Designing an antibody against a fungal DUF1748 protein

A phenylalanine stands out on one helix of this fungal DUF1748-domain-containing protein, its oily ring set among charged and polar neighbours. The binder facing it is an antibody Fv, made of heavy-chain and light-chain variable domains.

Target sequence: MEFALLAISLLRPYGMLGRIVHYAVDAVLVSATLAGIRRSTGISFNTEEIKSEDMRKYTQKYLDLGEFIVDQSVAFMGTSNYFKRSRD

Starting antibody: VH: EVQLVESGPALVKPTQTLTLTCSFSGFSLSTDGVGVSWIRQPPGKALEWLALIQYQFGLDYITYSSSLKTRLTISKDTSKSQVVLTMTNMDPVDTATYYCARLTSLGTGYSYAFDLWGRGTLVTVSS VL: QPVLTQPPSASGTPGQRVTISCSGSSSKLRGSSVSWYQQVPGTAPKLLIYGNNKRPSGVPDRFSGSKSATSASLAISGLQSEDEADYYCAAKLYGGPYYYVFGGGTKLTVL

In silico complex, binder last:
């Protein structure tokens, strides 16, 4: 009981910051998931359907972030003994 | 004017280390998504990708051909607008024309291509 | 055995359509973007096609590209004598950190 109350008290000051971090992490995970889908299926978001040049650029940079995160994750996993290459 | 020029020795003895410099102008390696790559071509043979240094999301990302990874080092000097490739333990089979080429995104983020190439420099490895 | 396989040669007569294939080993090509390069003997390669099927400025629209899950294709319509060159496909492959590979090249002869 006392440890749970202490944990709740320590988390309260981080509520707004924690929400911003969660949204940022969620956005990164969505982009990374889209990158994974593209690499496995060849299906990607069609940025050519975006008429605004500026919005197209920002959308493409967001998709590029997912590709970058996956590349960095694979590079890190390749240096770890906890991961191995699957046969296929 | 946007260009890349390779420089380095024309003749290298076996076991020596090759150092090649790519001097570029008209673009920056601090522009997001832009990189410089080294590609070689033995006489009468196919192009072989060697290495890439690419600036993306505030970081330099370096990749190497897996078969040559232990022999290659790529680096950049932003103040001199140069990219340097070092290849250790040269062997006669490494005789080739060495190109540097710019990697850039051409309209989509996954559509990177080598859109600008240097003229190449022939490196002969012989006793 | 090259990771990207191209026919070593191709030929056609002026005005014809010629197709050059680029086959990848298994499903790794599925998520990759293919580019094509023209190399006139004695010169550096030149970009012809990026993003599987897009042309950079200055490349005639008689050059076109396509891609399936396991292969890519370069098509040259209205073949001209100056199209005689070597042609390479290239792709970014994902099997660790990403890396690039070139196909073995195709020597195109205009008869």

Every structure and outcome here comes from computer prediction, with no experimental check. Residues are numbered sequentially along each chain.

That phenylalanine is target Phe68. At the start, heavy-chain Gln56, Phe57 and Leu59 gather around it, while the light chain reaches target Arg38, Arg39, Thr41, Asp71 and Arg85. Each mutant is built from, and compared with, the best design so far, called the template.

1. Problem: Is heavy-chain Thr108Asn + light-chain Tyr98Arg a predicted improvement in binding? Solution: No, it is on par, and the template stays. In CDR-H3, Thr108 only grazes target Glu48 and Gln60, and Asn108 finds no lasting partner. In CDR-L3, Tyr98 rests against target Asp71. Arginine could in principle pair with that acid, but it makes no stable contact.

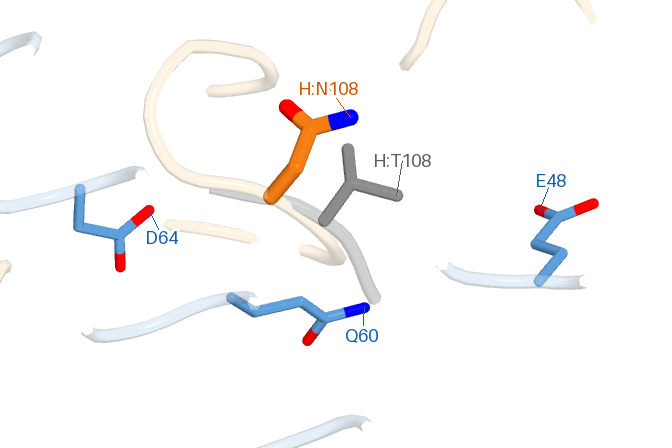
Heavy-chain Thr108Asn near target Glu48, Gln60 and Asp64, with the old side chain gray, the new one orange and target residues blue. In every panel, a dashed line is a polar contact in that particular model; only those that persist from model to model count as bonds in the text.

2. Problem: What does heavy-chain Phe57Ile + light-chain Gly95Gln do to the predicted strength of the complex? Solution: It weakens it greatly. In the template, Phe57 of CDR-H2 lies against target Asp64, Leu65 and Phe68, and the Gly95 backbone in CDR-L3 hydrogen-bonds to target Arg85. The mutant has no reliable placement on the target. Branched isoleucine may be a poor substitute for a flat ring, though this pair alone cannot separate the swaps.

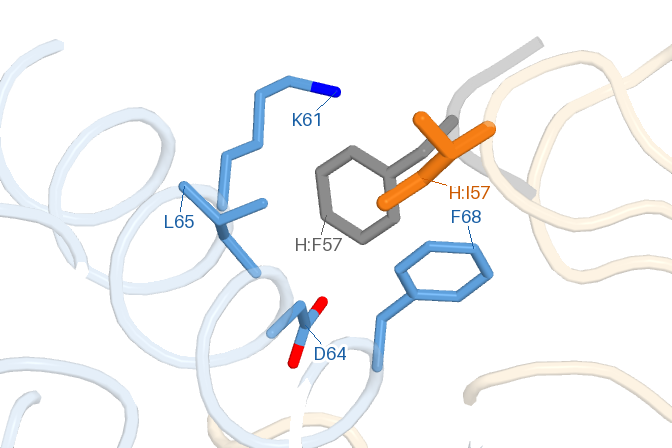
Heavy-chain Phe57Ile beside target Lys61, Asp64, Leu65 and Phe68.

3. Problem: Is light-chain Gly95Gln + Gly96Ser favourable or unfavourable for predicted binding? Solution: Neither; it looks neutral, and the template stays. Gln95 loses the backbone hydrogen bond to target Arg85. Position 96, which as glycine only brushes target Val74 and Arg85, now supplies one through its own backbone. Since Gln95 is tolerated here, Phe57Ile is the likelier cause of the previous loss.

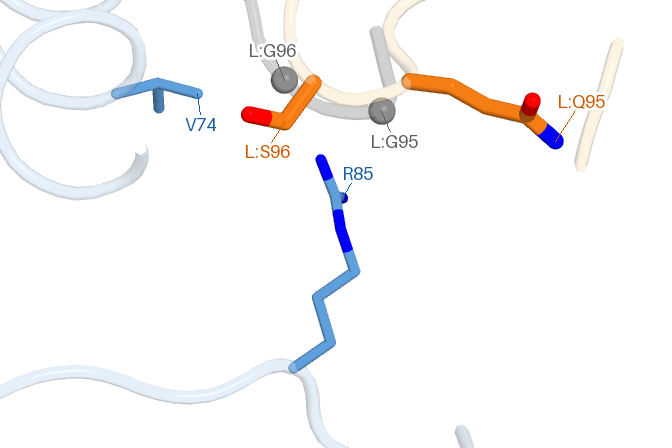
Light-chain Gly95Gln + Gly96Ser near target Val74 and Arg85.

4. Problem: Does heavy-chain Phe57Glu + light-chain Gly96Ser outperform the template in predicted binding? Solution: No, it underperforms badly, and its position on the target is uncertain. Ser96 was tolerated in mutant 3, so suspicion falls on Glu57. It trades a ring for a negative charge beside oily target Leu65 and Phe68 and acidic Asp64.

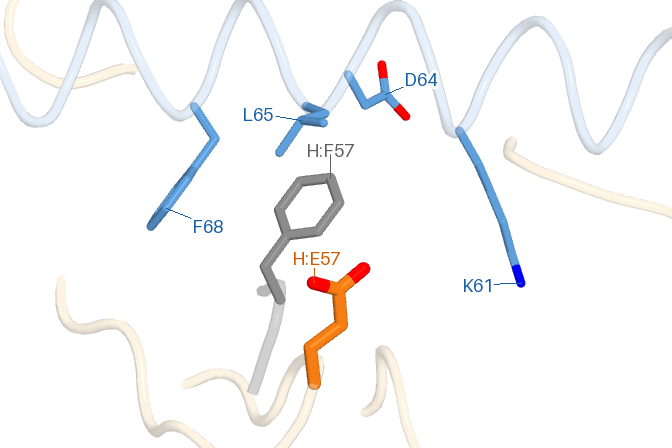
Heavy-chain Phe57Glu beside target Lys61, Asp64, Leu65 and Phe68.

5. Problem: Would you expect heavy-chain Phe57Lys + light-chain Leu93Phe to destabilise the complex? Solution: Yes, likely by a wide margin. Leu93 in CDR-L3 has no regular target contact to lose, whereas Phe57 does. Lysine might seem a match for target Asp64, yet no dependable binding arrangement emerges. The missing ring is a plausible cause, although Phe93 could also disturb its loop.

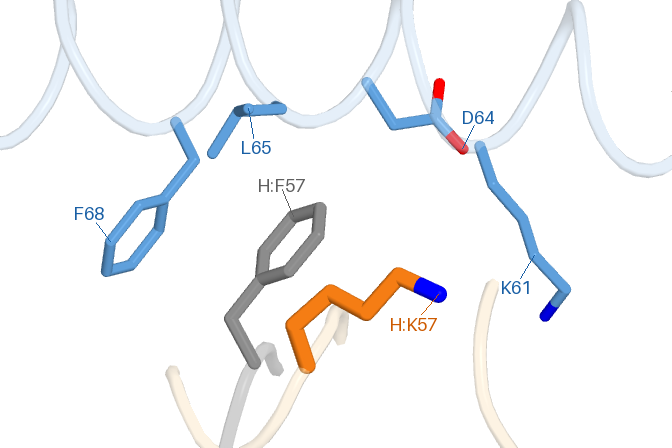
Heavy-chain Phe57Lys beside target Lys61, Asp64, Leu65 and Phe68.

6. Problem: Does light-chain Tyr94Gln + Gly95Glu improve on the template's predicted binding? Solution: No, it is a step backward. Tyr94 in CDR-L3 hydrogen-bonds to target Arg38 and leans on Arg39, while Gly95 holds Arg85. Glutamate would seem to suit these arginines, but the mutant cannot be placed with confidence. Glutamine may lack the broad surface that tyrosine offers them.

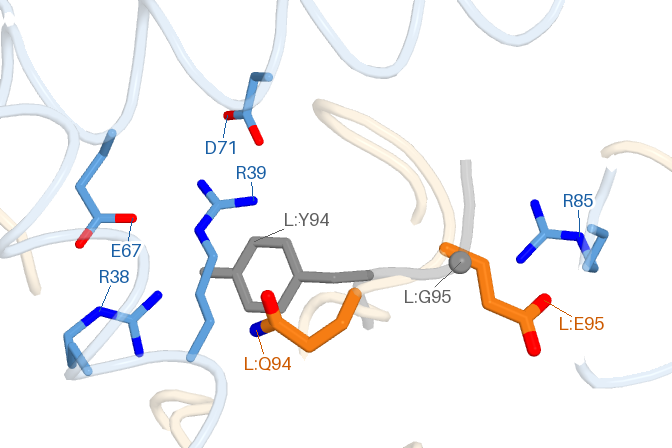
Light-chain Tyr94Gln + Gly95Glu among target Arg38, Arg39, Glu67, Asp71 and Arg85.

7. Problem: How does heavy-chain Gln56Tyr + Phe57Tyr change the predicted strength of the complex? Solution: It weakens it sharply, leaving no trustworthy docking. Both original residues touch target Phe68. Tyr57 keeps the ring but adds a hydroxyl, which may be awkward to bury near target Leu65. Tyr56 changes alongside it, so the blame is unresolved.

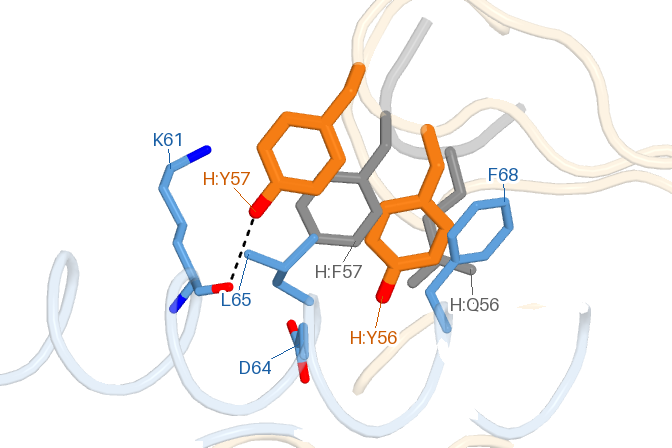
Heavy-chain Gln56Tyr + Phe57Tyr beside target Lys61, Asp64, Leu65 and Phe68.

8. Problem: Is heavy-chain Gln56Trp + light-chain Arg30His predicted to be favourable or unfavourable for binding? Solution: Strongly unfavourable. In the template, Gln56 meets target Phe68 and Arg30 of CDR-L1 meets target Thr41. Both become rings, and the mutant settles into no clear position. The contacts do not reveal whether one swap or the combination is responsible.

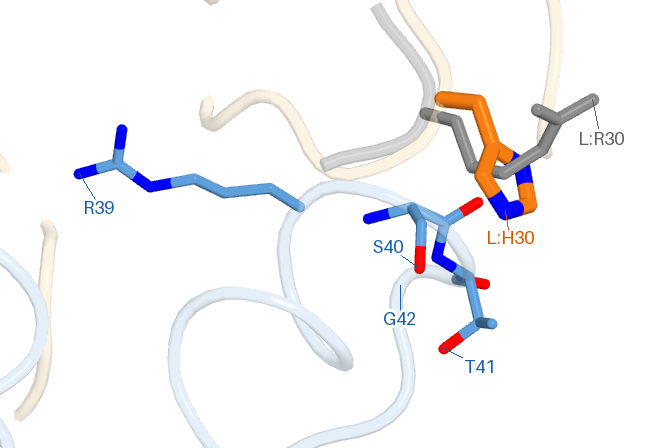
Light-chain Arg30His near target Arg39, Ser40, Thr41 and Gly42.

9. Problem: Is heavy-chain Phe57Gln + Thr108Ser expected to outperform the template at binding? Solution: No, it falls far short, with no convincing fit to the target. Thr108 is marginal to the interface and accepted asparagine in mutant 1. That points to Gln57, whose polar amide is probably a poor cover for target Leu65 and Phe68.

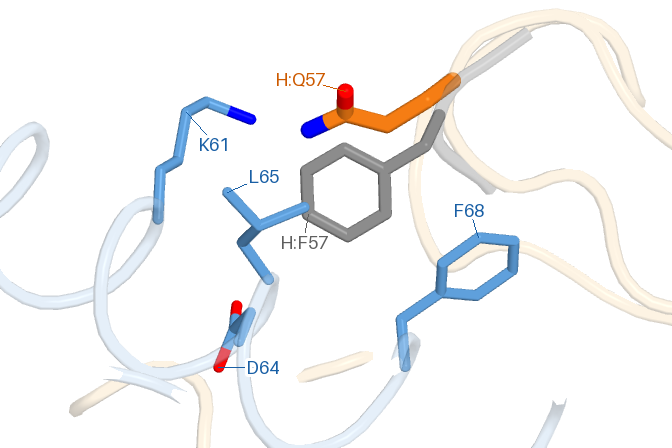
Heavy-chain Phe57Gln, overlaid on the template's pose, beside target Lys61, Asp64, Leu65 and Phe68.

10. Problem: Would you expect heavy-chain Leu59Met + Tyr61Asp to destabilise the complex? Solution: No, the complex is likely stabilised, and this mutant becomes the template. Both swaps sit in CDR-H2. Flexible, oily Met59 keeps leucine's contact with target Phe68. Where Tyr61 simply rested on target Gln72, Asp61 forms a hydrogen bond, a natural pairing of carboxylate and amide. Either swap, or both, could supply the gain.

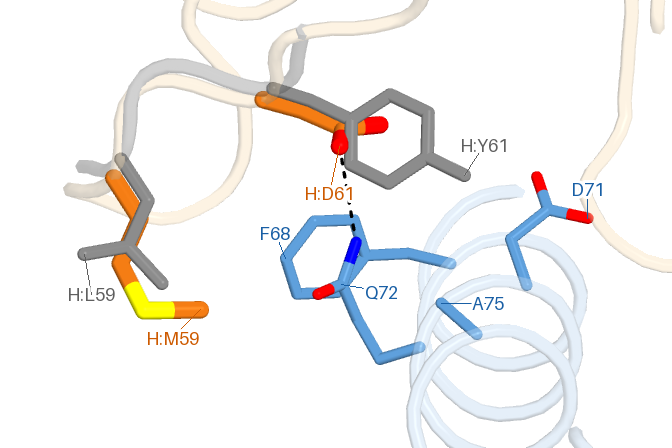
Heavy-chain Leu59Met + Tyr61Asp beside target Phe68, Asp71, Gln72 and Ala75.

11. Problem: Is heavy-chain Phe57Leu + Tyr110Lys a predicted improvement over the new template? Solution: No, it is a long step backward, and the binding geometry becomes uncertain. Leucine keeps position 57 oily but gives up the ring. Tyr110 in CDR-H3 lies against target Arg38 and Glu67, where lysine could attract the acid but repel the arginine. Losing either aromatic residue might account for the drop.

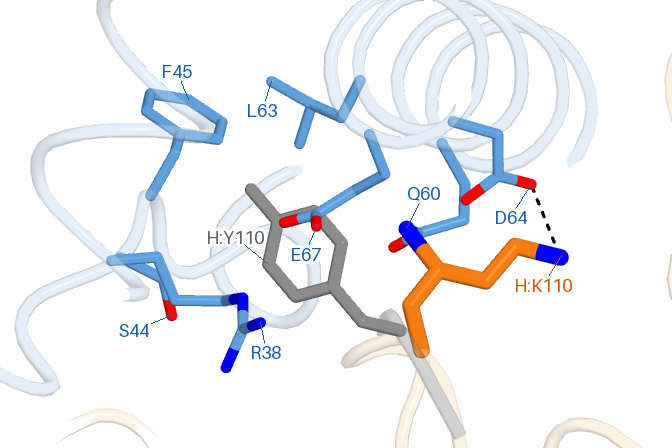
Heavy-chain Tyr110Lys among target Arg38, Gln60, Leu63, Asp64 and Glu67.

12. Problem: What does light-chain Arg30His + Tyr98Ile do to the predicted strength of the complex? Solution: It weakens it. Arg30 touches target Thr41, while His30 touches both Ser40 and Thr41 and hydrogen-bonds to their backbone. Ile98 keeps tyrosine's contact with target Asp71. These contacts do not explain the decline, and they show that added hydrogen bonds need not mean a better design.

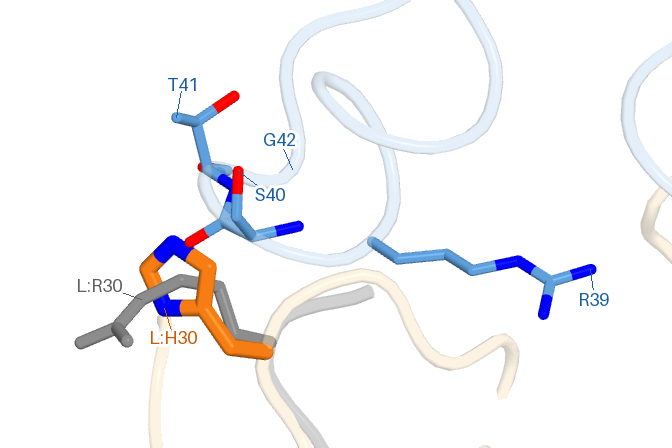
Light-chain Arg30His against target Arg39, Ser40, Thr41 and Gly42.

13. Problem: Is light-chain Arg30Gly + Tyr98Arg favourable or unfavourable for predicted binding? Solution: Very unfavourable, and no reliable complex is modelled. Arg98 was tolerated in mutant 1, albeit on the earlier template, which makes Gly30 the stronger suspect. Glycine removes the side chain that meets target Thr41 and may also loosen CDR-L1.

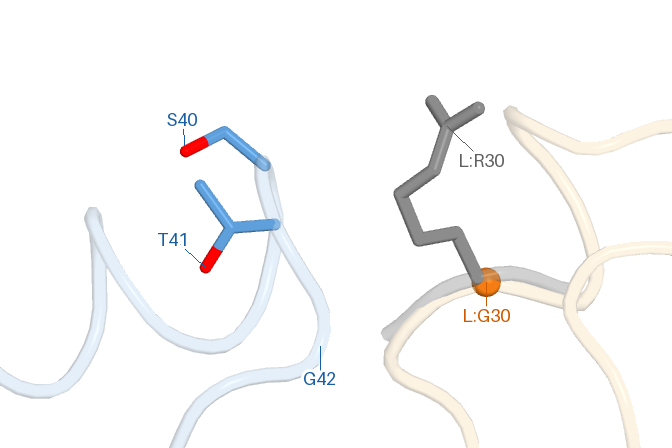
Light-chain Arg30Gly, overlaid on the template's pose, near target Ser40, Thr41 and Gly42.

14. Problem: Does heavy-chain Gln56Trp + Gly109Tyr outperform the template in predicted binding? Solution: Yes, and it becomes the template. Gly109 in CDR-H3 only skims target Gln60 and Asp64. Tyr109 nestles against target Thr47, Gln60 and Leu63 and hydrogen-bonds to the Phe45 backbone, apparently filling unused space. Trp56 keeps the contact with target Phe68 and adds Asp64, so the tryptophan of mutant 8 can fit in this setting. Elsewhere, heavy-chain Asp32 presses against target Lys61 and the heavy-chain Gly107 backbone bonds to target Gln60, though light-chain Lys92 comes close to the like-charged target Arg39. Neither swap can claim sole credit.

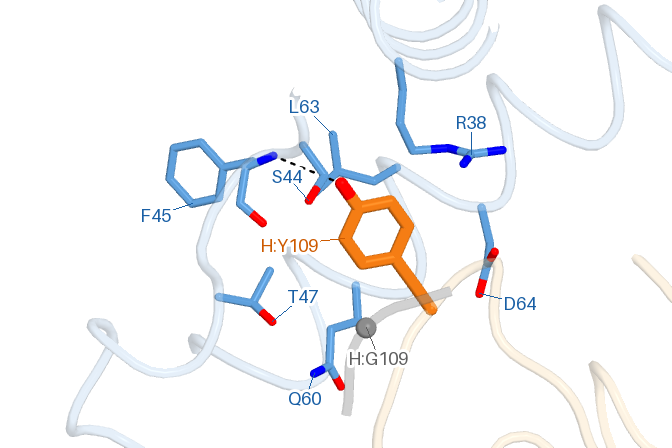
Heavy-chain Gly109Tyr among target Phe45, Thr47, Gln60, Leu63 and Asp64.

15. Problem: Would you expect heavy-chain Asp61Trp + Gly107Pro to destabilise the complex? Solution: Yes, probably severely, and the mutant has no well-defined placement. Asp61 touches target Phe68 and hydrogen-bonds to Gln72, a role that bulky tryptophan is unlikely to reproduce. Proline restricts the CDR-H3 backbone and lacks an amide hydrogen, which could disrupt the bond from position 107 to target Gln60.

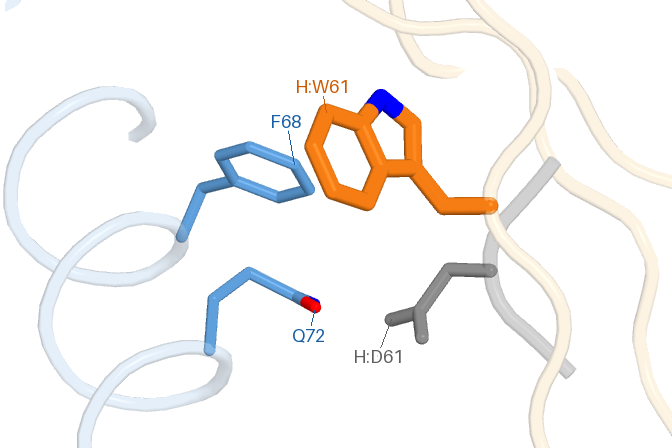
Heavy-chain Asp61Trp beside target Phe68 and Gln72.

16. Problem: Does heavy-chain Tyr109Leu + light-chain Arg30Asn improve predicted binding? Solution: No, it is a large step backward. Leu109 still touches target Gln60 and Leu63 but loses Thr47 and the bond to the Phe45 backbone. Asn30 keeps target Thr41 but loses Ser40. The heavy chain also gives up Asp32's packing against target Lys61 and the backbone bonds from Gly107 to target Gln60 and Tyr110 to target Asp64. Tyrosine's reach and hydroxyl may brace the loop, though Asn30 could share the blame.

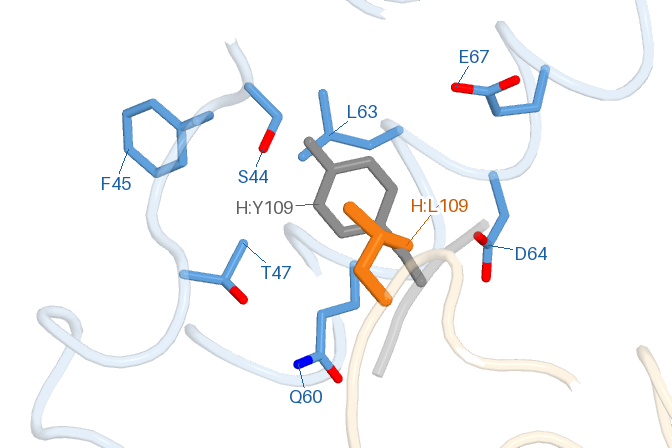
Heavy-chain Tyr109Leu among target Phe45, Thr47, Gln60, Leu63 and Asp64.

17. Problem: What does light-chain Lys92Asn + Gly95Trp do to the predicted strength of the complex? Solution: It weakens it greatly, and the docking becomes unreliable. Asn92 in CDR-L3 removes the positive charge near target Arg39, but also the means of forming Lys92's salt bridge to target Asp71. Trp95 may crowd the spot where glycine's backbone meets target Arg85. Either could be costly.

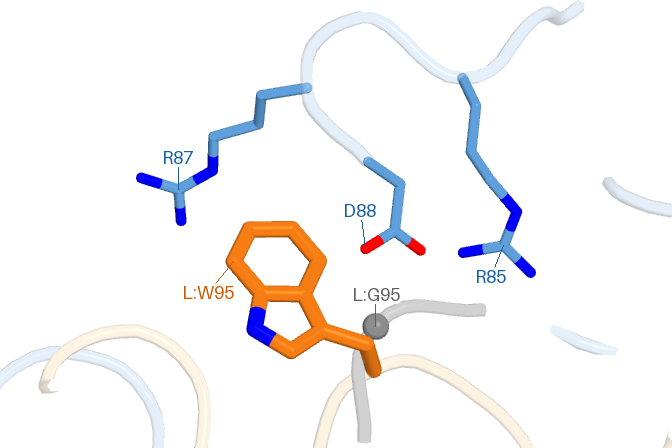
Light-chain Gly95Trp near target Arg85, Arg87 and Asp88.

The best design overall is mutant 14, which carries heavy-chain Gln56Trp + Leu59Met + Tyr61Asp + Gly109Tyr and an unchanged light chain. Its predicted binding is far better than that of the start, and confidence in the modelled interface is moderate.

Final antibody: VH: EVQLVESGPALVKPTQTLTLTCSFSGFSLSTDGVGVSWIRQPPGKALEWLALIQYWFGMDDITYSSSLKTRLTISKDTSKSQVVLTMTNMDPVDTATYYCARLTSLGTYYSYAFDLWGRGTLVTVSS VL: QPVLTQPPSASGTPGQRVTISCSGSSSKLRGSSVSWYQQVPGTAPKLLIYGNNKRPSGVPDRFSGSKSATSASLAISGLQSEDEADYYCAAKLYGGPYYYVFGGGTKLTVL

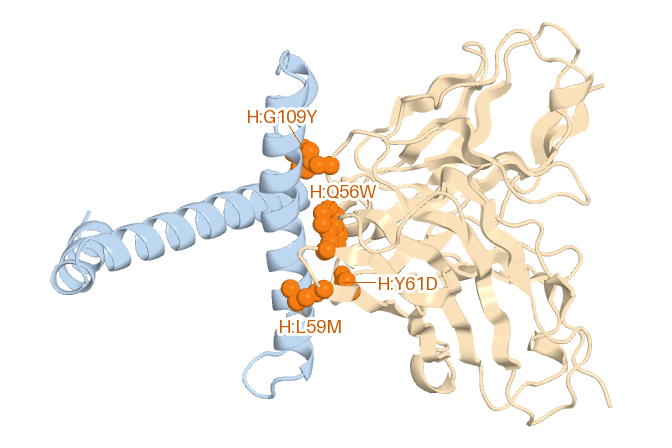
The final complex, with the target pale blue, the binder pale orange and side chains that differ from the start as orange spheres.

So what does this target want? Around target Leu65 and Phe68, the predictions favour phenylalanine at heavy-chain 57, flanked by tryptophan at 56 and methionine at 59, with aspartate at 61 to bond with target Gln72. In CDR-H3 they favour tyrosine at 109 reaching the target Phe45 backbone, tyrosine at 110 against target Arg38 and Glu67, and glycine at 107 beside target Gln60. Heavy-chain Asp32 and light-chain Lys54 and Lys92 form modelled salt bridges to target Lys61, Glu48 and Asp71, respectively. The light chain also does best keeping Arg30 by target Thr41, Tyr94 by Arg38 and Arg39, and a backbone bond to Arg85 from position 95 or 96.

Because every swap came with a partner, the warnings are inferences. The predictions argue most consistently against replacing heavy-chain Phe57, where aliphatic, charged and polar residues, and even tyrosine, all accompany large losses. They also discourage replacing light-chain Arg30, shortening heavy-chain Tyr109, putting proline at heavy-chain 107, and trading a well-seated aromatic ring for a charge just because an opposite charge lies nearby.